A phenylalanine on a helix sits at the center of this binding site, surrounded largely by polar and charged side chains. It belongs to the target, a bacterial regulatory protein from Alcaligenaceae called LuxR family protein 2.

The target sequence, which may be one domain of the protein: MGSALNPSSSPAQAIKPLSERQASCLHWAALGKTSWETARILGVSESTVNFHLCNACEKLGVRGRRAAVVAALRLGLIEPVTA

The starting design, an 89-residue minibinder: SDKVDYNLRRIERAMRRIAKGVSPEARRKLKKAYREFKKAVLAARGDEDFLEKLKKIGFKKAKEVSKYVGDEAIDELFALFEAFKKALQ

The two are predicted to dock like this:
Amino acid sequence: MGSALNPSSSPAQAIKPLSERQASCLHWAALGKTSWETARILGVSESTVNFHLCNACEKLGVRGRRAAVVAALRLGLIEPVTA
Amino acid sequence: SDKVDYNLRRIERAMRRIAKGVSPEARRKLKKAYREFKKAVLAARGDEDFLEKLKKIGFKKAKEVSKYVGDEAIDELFALFEAFKKALQ
């Protein structure tokens, strides 16, 4: 009866983790980059960055990129900026 | 027009390739999302505000697709969608 399922997967938190791209977009937003600048840094279009930021806001339950940056930092979903 | 058909085919090809890498349930969802995208695009074709409608249609379908695919697939599909929008300007 016992599946020897290790709990190697991280325990689910109340908030779904951000995708790697969502976290990257928020990282650059935390550094004060615009979506256009972030797009150039990441090699995607500005609309692609806005899409990822929109999804990040939804996952975090907030409105606006500033609130999303704050929430992501408080929850440890992105790393603090250290230059 | 040739631009609409050409770009729909490019997106369809990418969706088929992406669908090979996902579960059968996700594949069905992706196939449905593309059919709905294509139907909506063709229904809006020729409207004065076609480009604005295309932007809304693409964003909505990208959100649906993002539930089943990873960031790399989303970035690729958006690149194709941006090329589609640019061809219409």

That phenylalanine is Phe51, and the binder meets it with helices 3 and 4. Each variant below mutates the template, meaning the best design so far. All structures and binding changes here come from a computational model, and none has been observed experimentally.

## Asp71Ala, Phe78Tyr and Glu82Phe

What happens when Asp71Ala, Phe78Tyr and Glu82Phe enter helix 4 together?

Prediction: The modelled interaction gets much weaker. In the template, binder Asp71 hydrogen-bonds to target Ser19 and the backbone of Glu20 and Arg21. Binder Phe78 rests against target Ser47, Thr48 and Phe51, while binder Glu82 hydrogen-bonds to Ser47. The variant cannot be placed reliably on the target. Lost hydrogen bonds are a plausible cause, but no single mutation can be blamed.

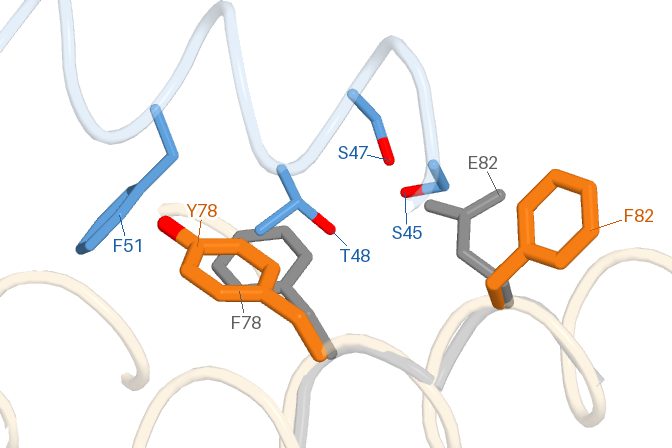
Phe78Tyr and Glu82Phe overlaid on the template's pose near target Ser45, Ser47, Thr48 and Phe51, with old side chains gray, new ones orange and target residues blue. Dashes in these pictures mark polar contacts in a single prediction; a bond that most other predictions lack is treated as absent in the text.

## Ser66Asp

What does Ser66Asp do in helix 3?

Prediction: It is expected to be about neutral. Aspartate keeps serine's contact with target Phe51 and adds a hydrogen bond to Asn55, while binder Asp75 gains a contact with target Thr48. The additions bring no clear benefit, so serine stays.

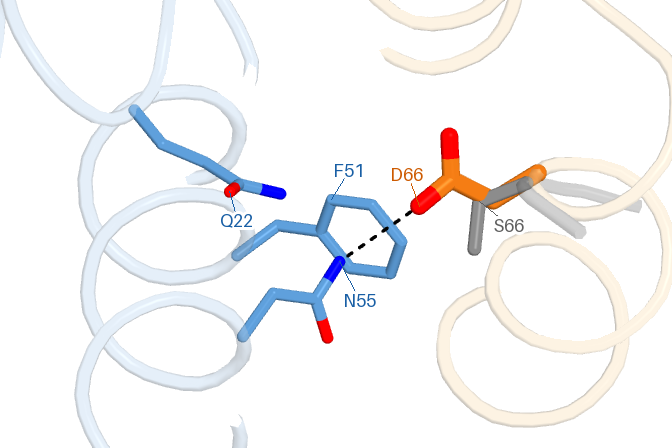
Ser66Asp beside target Gln22, Phe51 and Asn55.

## Asp75His

How does Asp75His in helix 4 fare?

Prediction: Predicted binding is greatly reduced. Binder Asp75 forms a salt bridge with target Arg21, hydrogen-bonds to His52 and touches Val44. The variant has no dependable bound arrangement, perhaps because histidine is bulkier and lacks the charge that complements arginine.

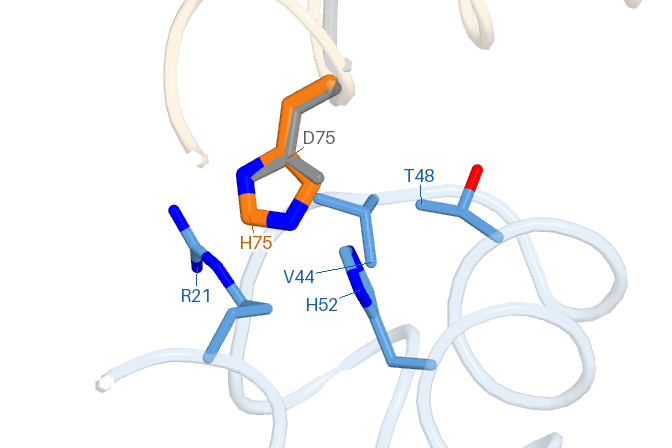
Asp75His overlaid on the template's pose, with target Arg21, Val44, Thr48 and His52.

## Phe59Trp

What comes of enlarging a helix 3 aromatic with Phe59Trp?

Prediction: This variant is predicted to bind more tightly. Both side chains lie against target Phe51 and Cys54, so no new partner explains the gain. Tryptophan's larger ring system may cover this nonpolar patch more fully. Trp59 joins the template.

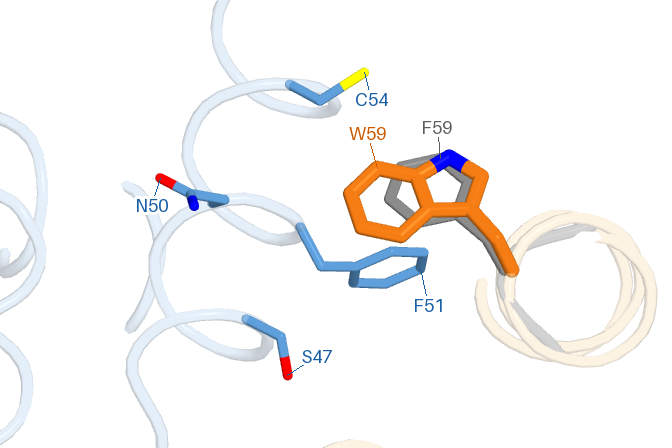
Phe59Trp with target Ser47, Asn50, Phe51 and Cys54.

## Asp75Leu

What if helix 4 takes a nonpolar residue through Asp75Leu?

Prediction: The mutation is predicted to be strongly deleterious, and the model finds no convincing placement for the binder. Leucine is near aspartate in size but can neither pair with target Arg21 nor hydrogen-bond to His52. Together with the histidine result, this suggests that the carboxylate itself matters.

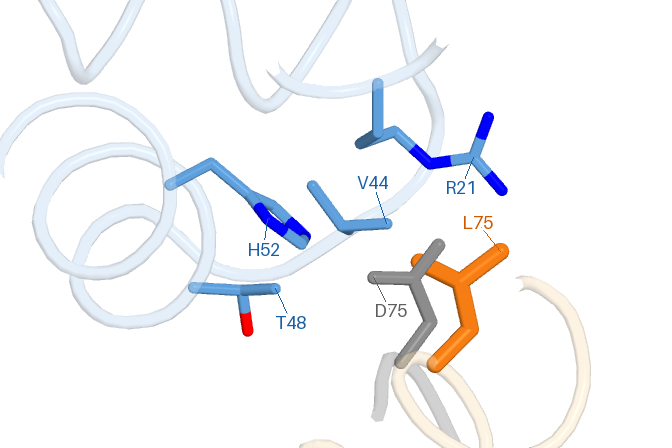
Asp75Leu superimposed on the template's pose near target Arg21, Val44, Thr48 and His52.

## Lys63His, Asp71His and Glu82Lys

How do Lys63His in helix 3 and Asp71His and Glu82Lys in helix 4 combine?

Prediction: Modelled binding falls sharply. In the template, binder Lys63 makes a salt bridge with target Glu58 and a hydrogen bond to Asn55. Binder Asp71 engages target Ser19 through Arg21, and binder Glu82 hydrogen-bonds to target Ser47. The variant's position is uncertain, and any of these changes in charge could contribute.

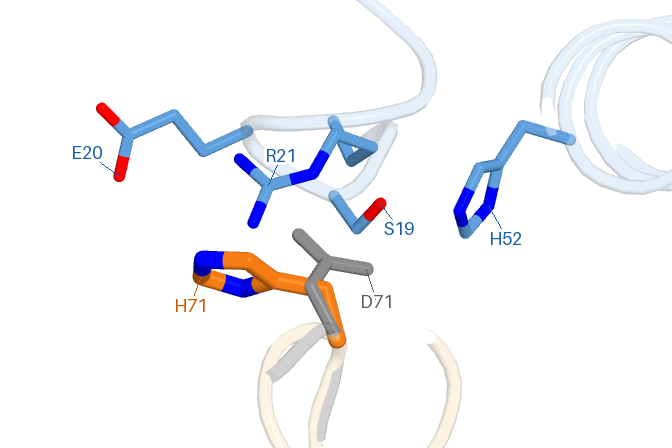
Asp71His laid over the template's pose, with target Ser19, Glu20, Arg21 and His52.

## Tyr34Phe

Does Tyr34Phe in helix 2 make a difference?

Prediction: Predicted binding is essentially unchanged. Neither residue makes lasting contact with the target, which probably explains why removing the hydroxyl matters so little. The template keeps Tyr34.

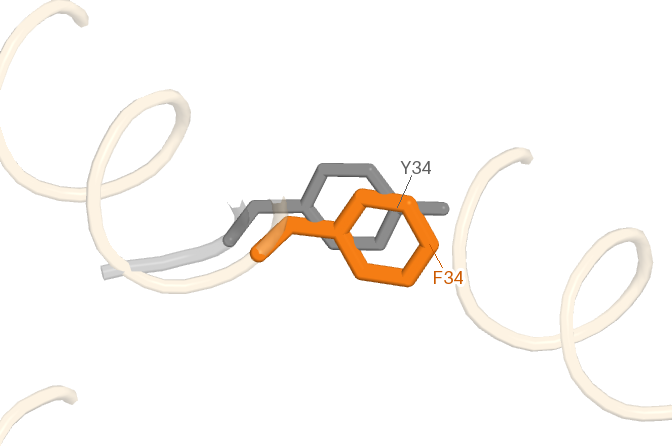
Tyr34Phe, with no target residue near enough to draw.

## Phe78Gln

What follows from Phe78Gln in helix 4?

Prediction: The variant is predicted to bind far more weakly. In this template, binder Phe78 touches target Thr48 and Phe51. Glutamine keeps Thr48 but loses Phe51, suggesting that a polar amide is a poor substitute for nonpolar surface beside that ring.

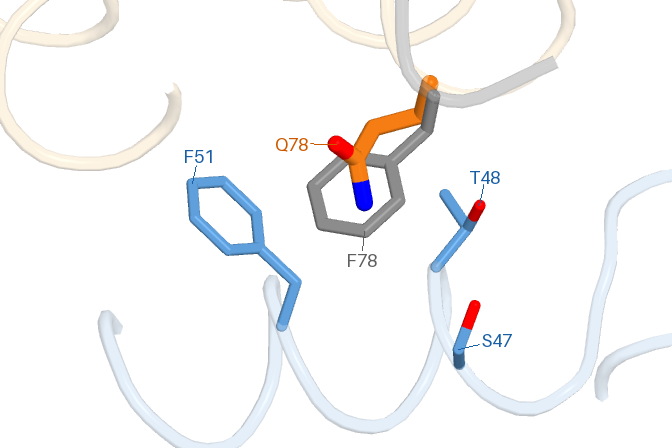
Phe78Gln beside target Ser47, Thr48 and Phe51.

## Phe78Met

What follows from Phe78Met at the same position?

Prediction: The modelled interaction gets stronger. Methionine retains the contacts with target Thr48 and Phe51 and also reaches Ser47. Nonpolar yet flexible, it may follow this surface better than a rigid ring does. Met78 is carried forward alongside Trp59.

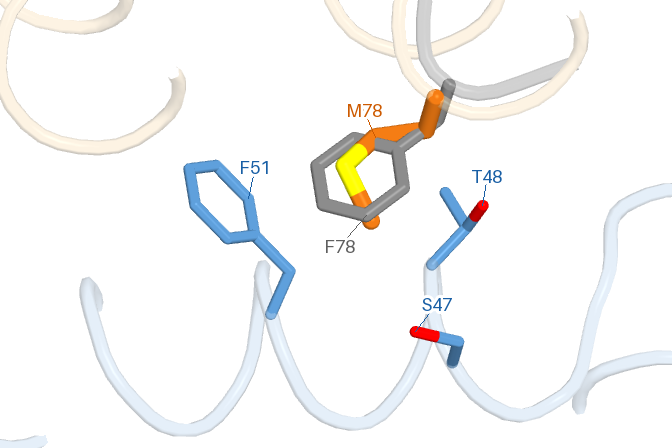
Phe78Met beside target Ser47, Thr48 and Phe51.

## Ser66Asp revisited

How does Ser66Asp behave now that the template carries Trp59 and Met78?

Prediction: This time predicted binding is reduced. Binder Ser66 already touches target Phe51 and hydrogen-bonds to Asn55 here, and aspartate merely does the same. It may pay the cost of partly burying a charge with no new bond in return. A mutation's effect can depend on its background.

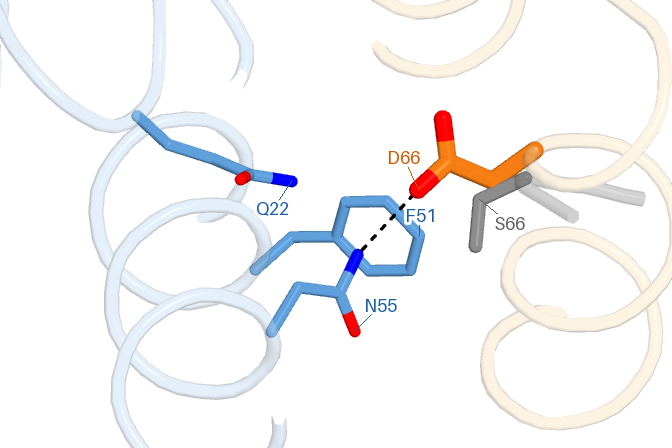
Ser66Asp with target Gln22, Phe51 and Asn55.

## Trp59Phe

What does the reversion Trp59Phe do in helix 3?

Prediction: It is predicted to be deleterious. Binder Trp59 now contacts target Asn50 as well as Phe51 and Cys54. Phenylalanine misses Asn50, and binder Lys63 loses its hydrogen bond to target Asn55. The larger ring again seems the better fit.

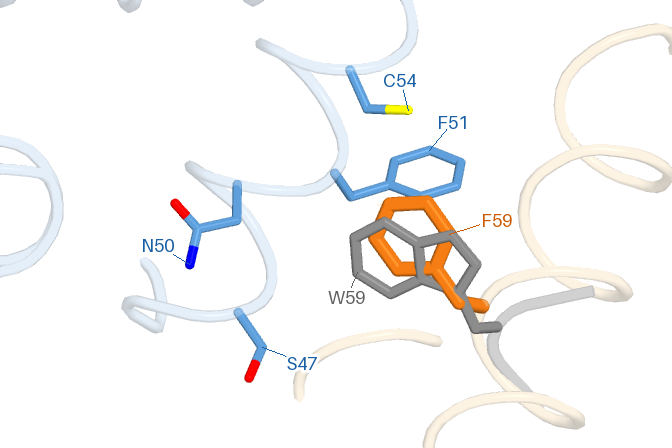
Trp59Phe near target Ser47, Asn50, Phe51 and Cys54.

## Trp59Ile

How does a branched side chain compare, in Trp59Ile?

Prediction: The modelled interaction gets weaker. Isoleucine only grazes target Phe51 and gives up Asn50 and Cys54, and the hydrogen bond from binder Lys63 to target Asn55 disappears again. Being hydrophobic is apparently not enough here, as breadth and reach also seem to count.

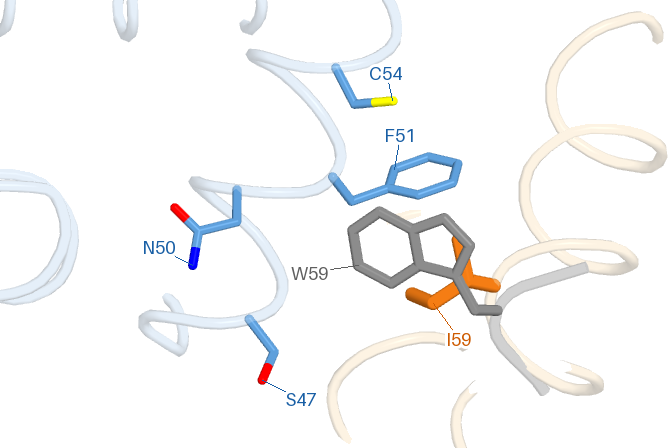
Trp59Ile near target Ser47, Asn50, Phe51 and Cys54.

## Ala40Asp, Ala62Met and Glu72Asp

What is the joint effect of Ala40Asp, Ala62Met and Glu72Asp, in helices 2, 3 and 4 respectively?

Prediction: Predicted binding is improved. Binder Met62 touches target Phe51 as alanine does, but has more nonpolar surface to offer. Binder Asp72 forms a salt bridge with target Arg21, which the glutamate only brushes. Position 40 has no persistent target contact either way, and binder Trp59 loses touch with target Asn50. Met62 and Asp72 are plausible contributors, though neither is tested alone. All three mutations enter the template.

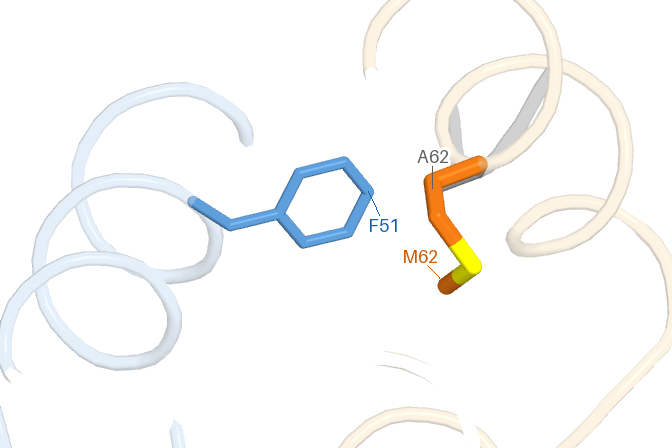
Ala62Met next to target Phe51.

## Ile74Leu

Does swapping isomers with Ile74Leu matter in helix 4?

Prediction: The variant is predicted to bind much more weakly. Both residues sit against target Phe51 and His52, so the contacts do not explain the drop. The fit may depend on where the side chain branches.

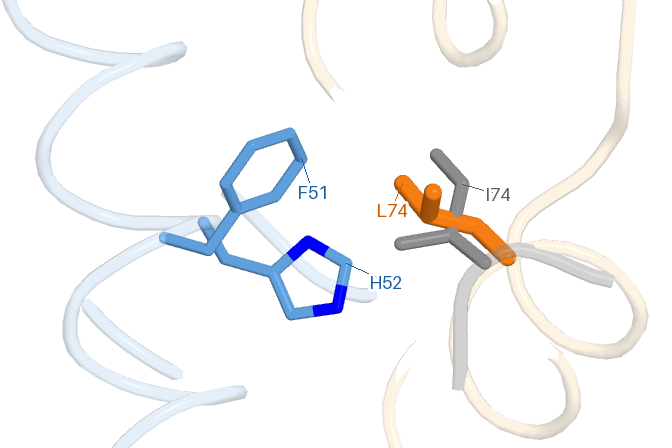
Ile74Leu with target Phe51 and His52.

## Met78Phe

What happens when Met78Phe restores the original residue in helix 4?

Prediction: Computed binding is reduced. Either side chain contacts target Ser47, Thr48 and Phe51, and binder Trp59 even regains target Asn50. The contacts alone do not account for the loss, but it agrees with the earlier preference for methionine.

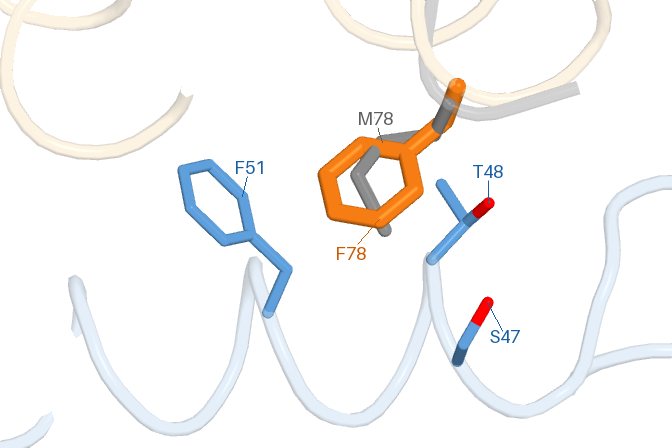
Met78Phe with target Ser47, Thr48 and Phe51.

## Ser66Leu

How does Ser66Leu fare in helix 3?

Prediction: It is predicted to be highly deleterious. Leucine touches target Phe51 just as serine does, leaving no obvious cause. Since aspartate brings no gain either, this position may have little room for anything larger than serine.

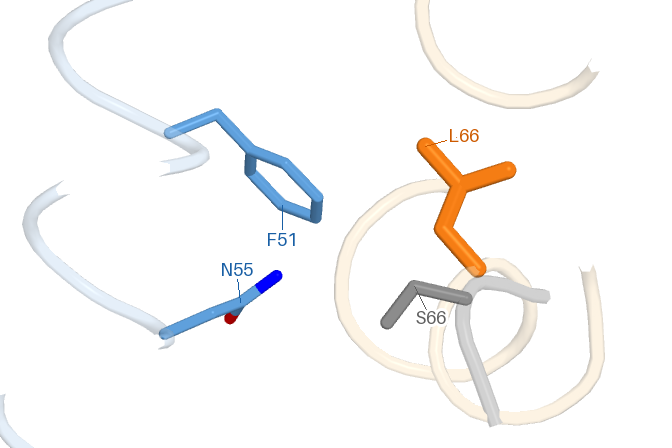
Ser66Leu beside target Phe51 and Asn55.

## Trp59Asp, Lys63Val and Ile74Arg

What results from Trp59Asp and Lys63Val in helix 3, plus Ile74Arg in helix 4?

Prediction: The modelled interaction gets far weaker, and no trustworthy complex emerges. In the template all three residues touch target Phe51, with binder Lys63 also bonding to target Asn55 and Glu58. Charges in place of hydrophobic side chains and the loss of lysine's amine could all hurt, but their effects cannot be separated.

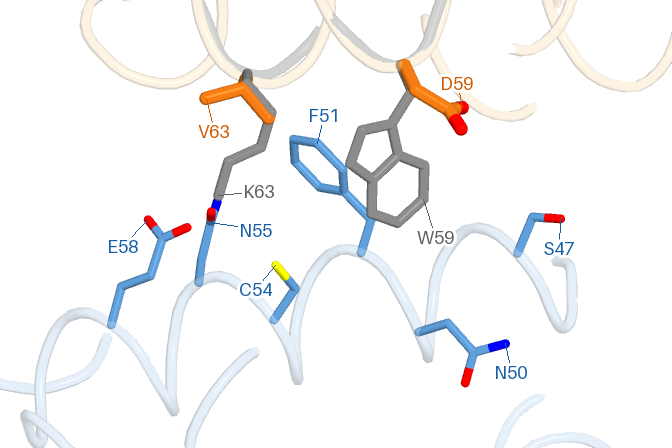
Lys63Val and Trp59Asp overlaid on the template's pose near target Asn50, Phe51, Cys54, Asn55 and Glu58.

## What the target wants

The best design overall carries Ala40Asp, Phe59Trp, Ala62Met, Glu72Asp and Phe78Met, and is predicted to bind far more tightly than the starting design, with a confidently modelled interface.

Its sequence: SDKVDYNLRRIERAMRRIAKGVSPEARRKLKKAYREFKKDVLAARGDEDFLEKLKKIGWKKMKEVSKYVGDDAIDELMALFEAFKKALQ

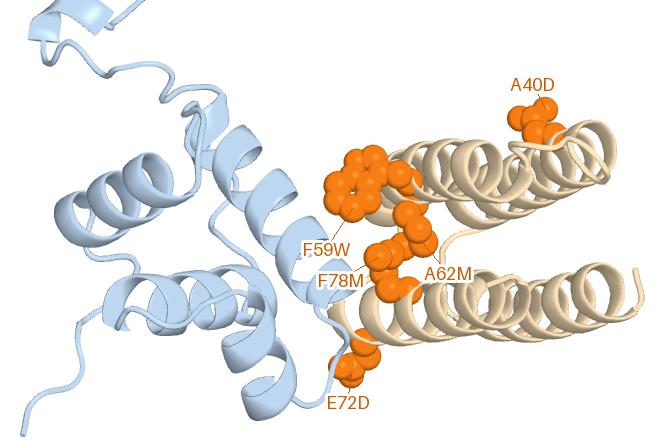
The whole final complex, with the target pale blue, the binder pale orange and side chains that differ from the start as orange spheres.

The predictions favor surrounding target Phe51 with nonpolar side chains of particular shapes. On the binder, that means a broad tryptophan at 59, isoleucine at 74 and a flexible methionine at 78, with a small serine at 66. Methionine also fits at 62, though its support comes only from a combined variant.

Around that core, they favor complementary polar groups. Binder Asp75, paired with target Arg21 and His52, has the clearest evidence. Less directly supported are binder Asp71 against target Ser19 and the nearby backbone, binder Asp72 against target Arg21, binder Lys63 against target Asn55 and Glu58, and binder Glu82 against target Ser47.

The predictions argue against removing the carboxylate at 75, shrinking 59, enlarging 66 or putting a polar amide at 78. Even a conservative swap deserves caution, since leucine at 74 keeps the same partners and still loses much of the predicted binding.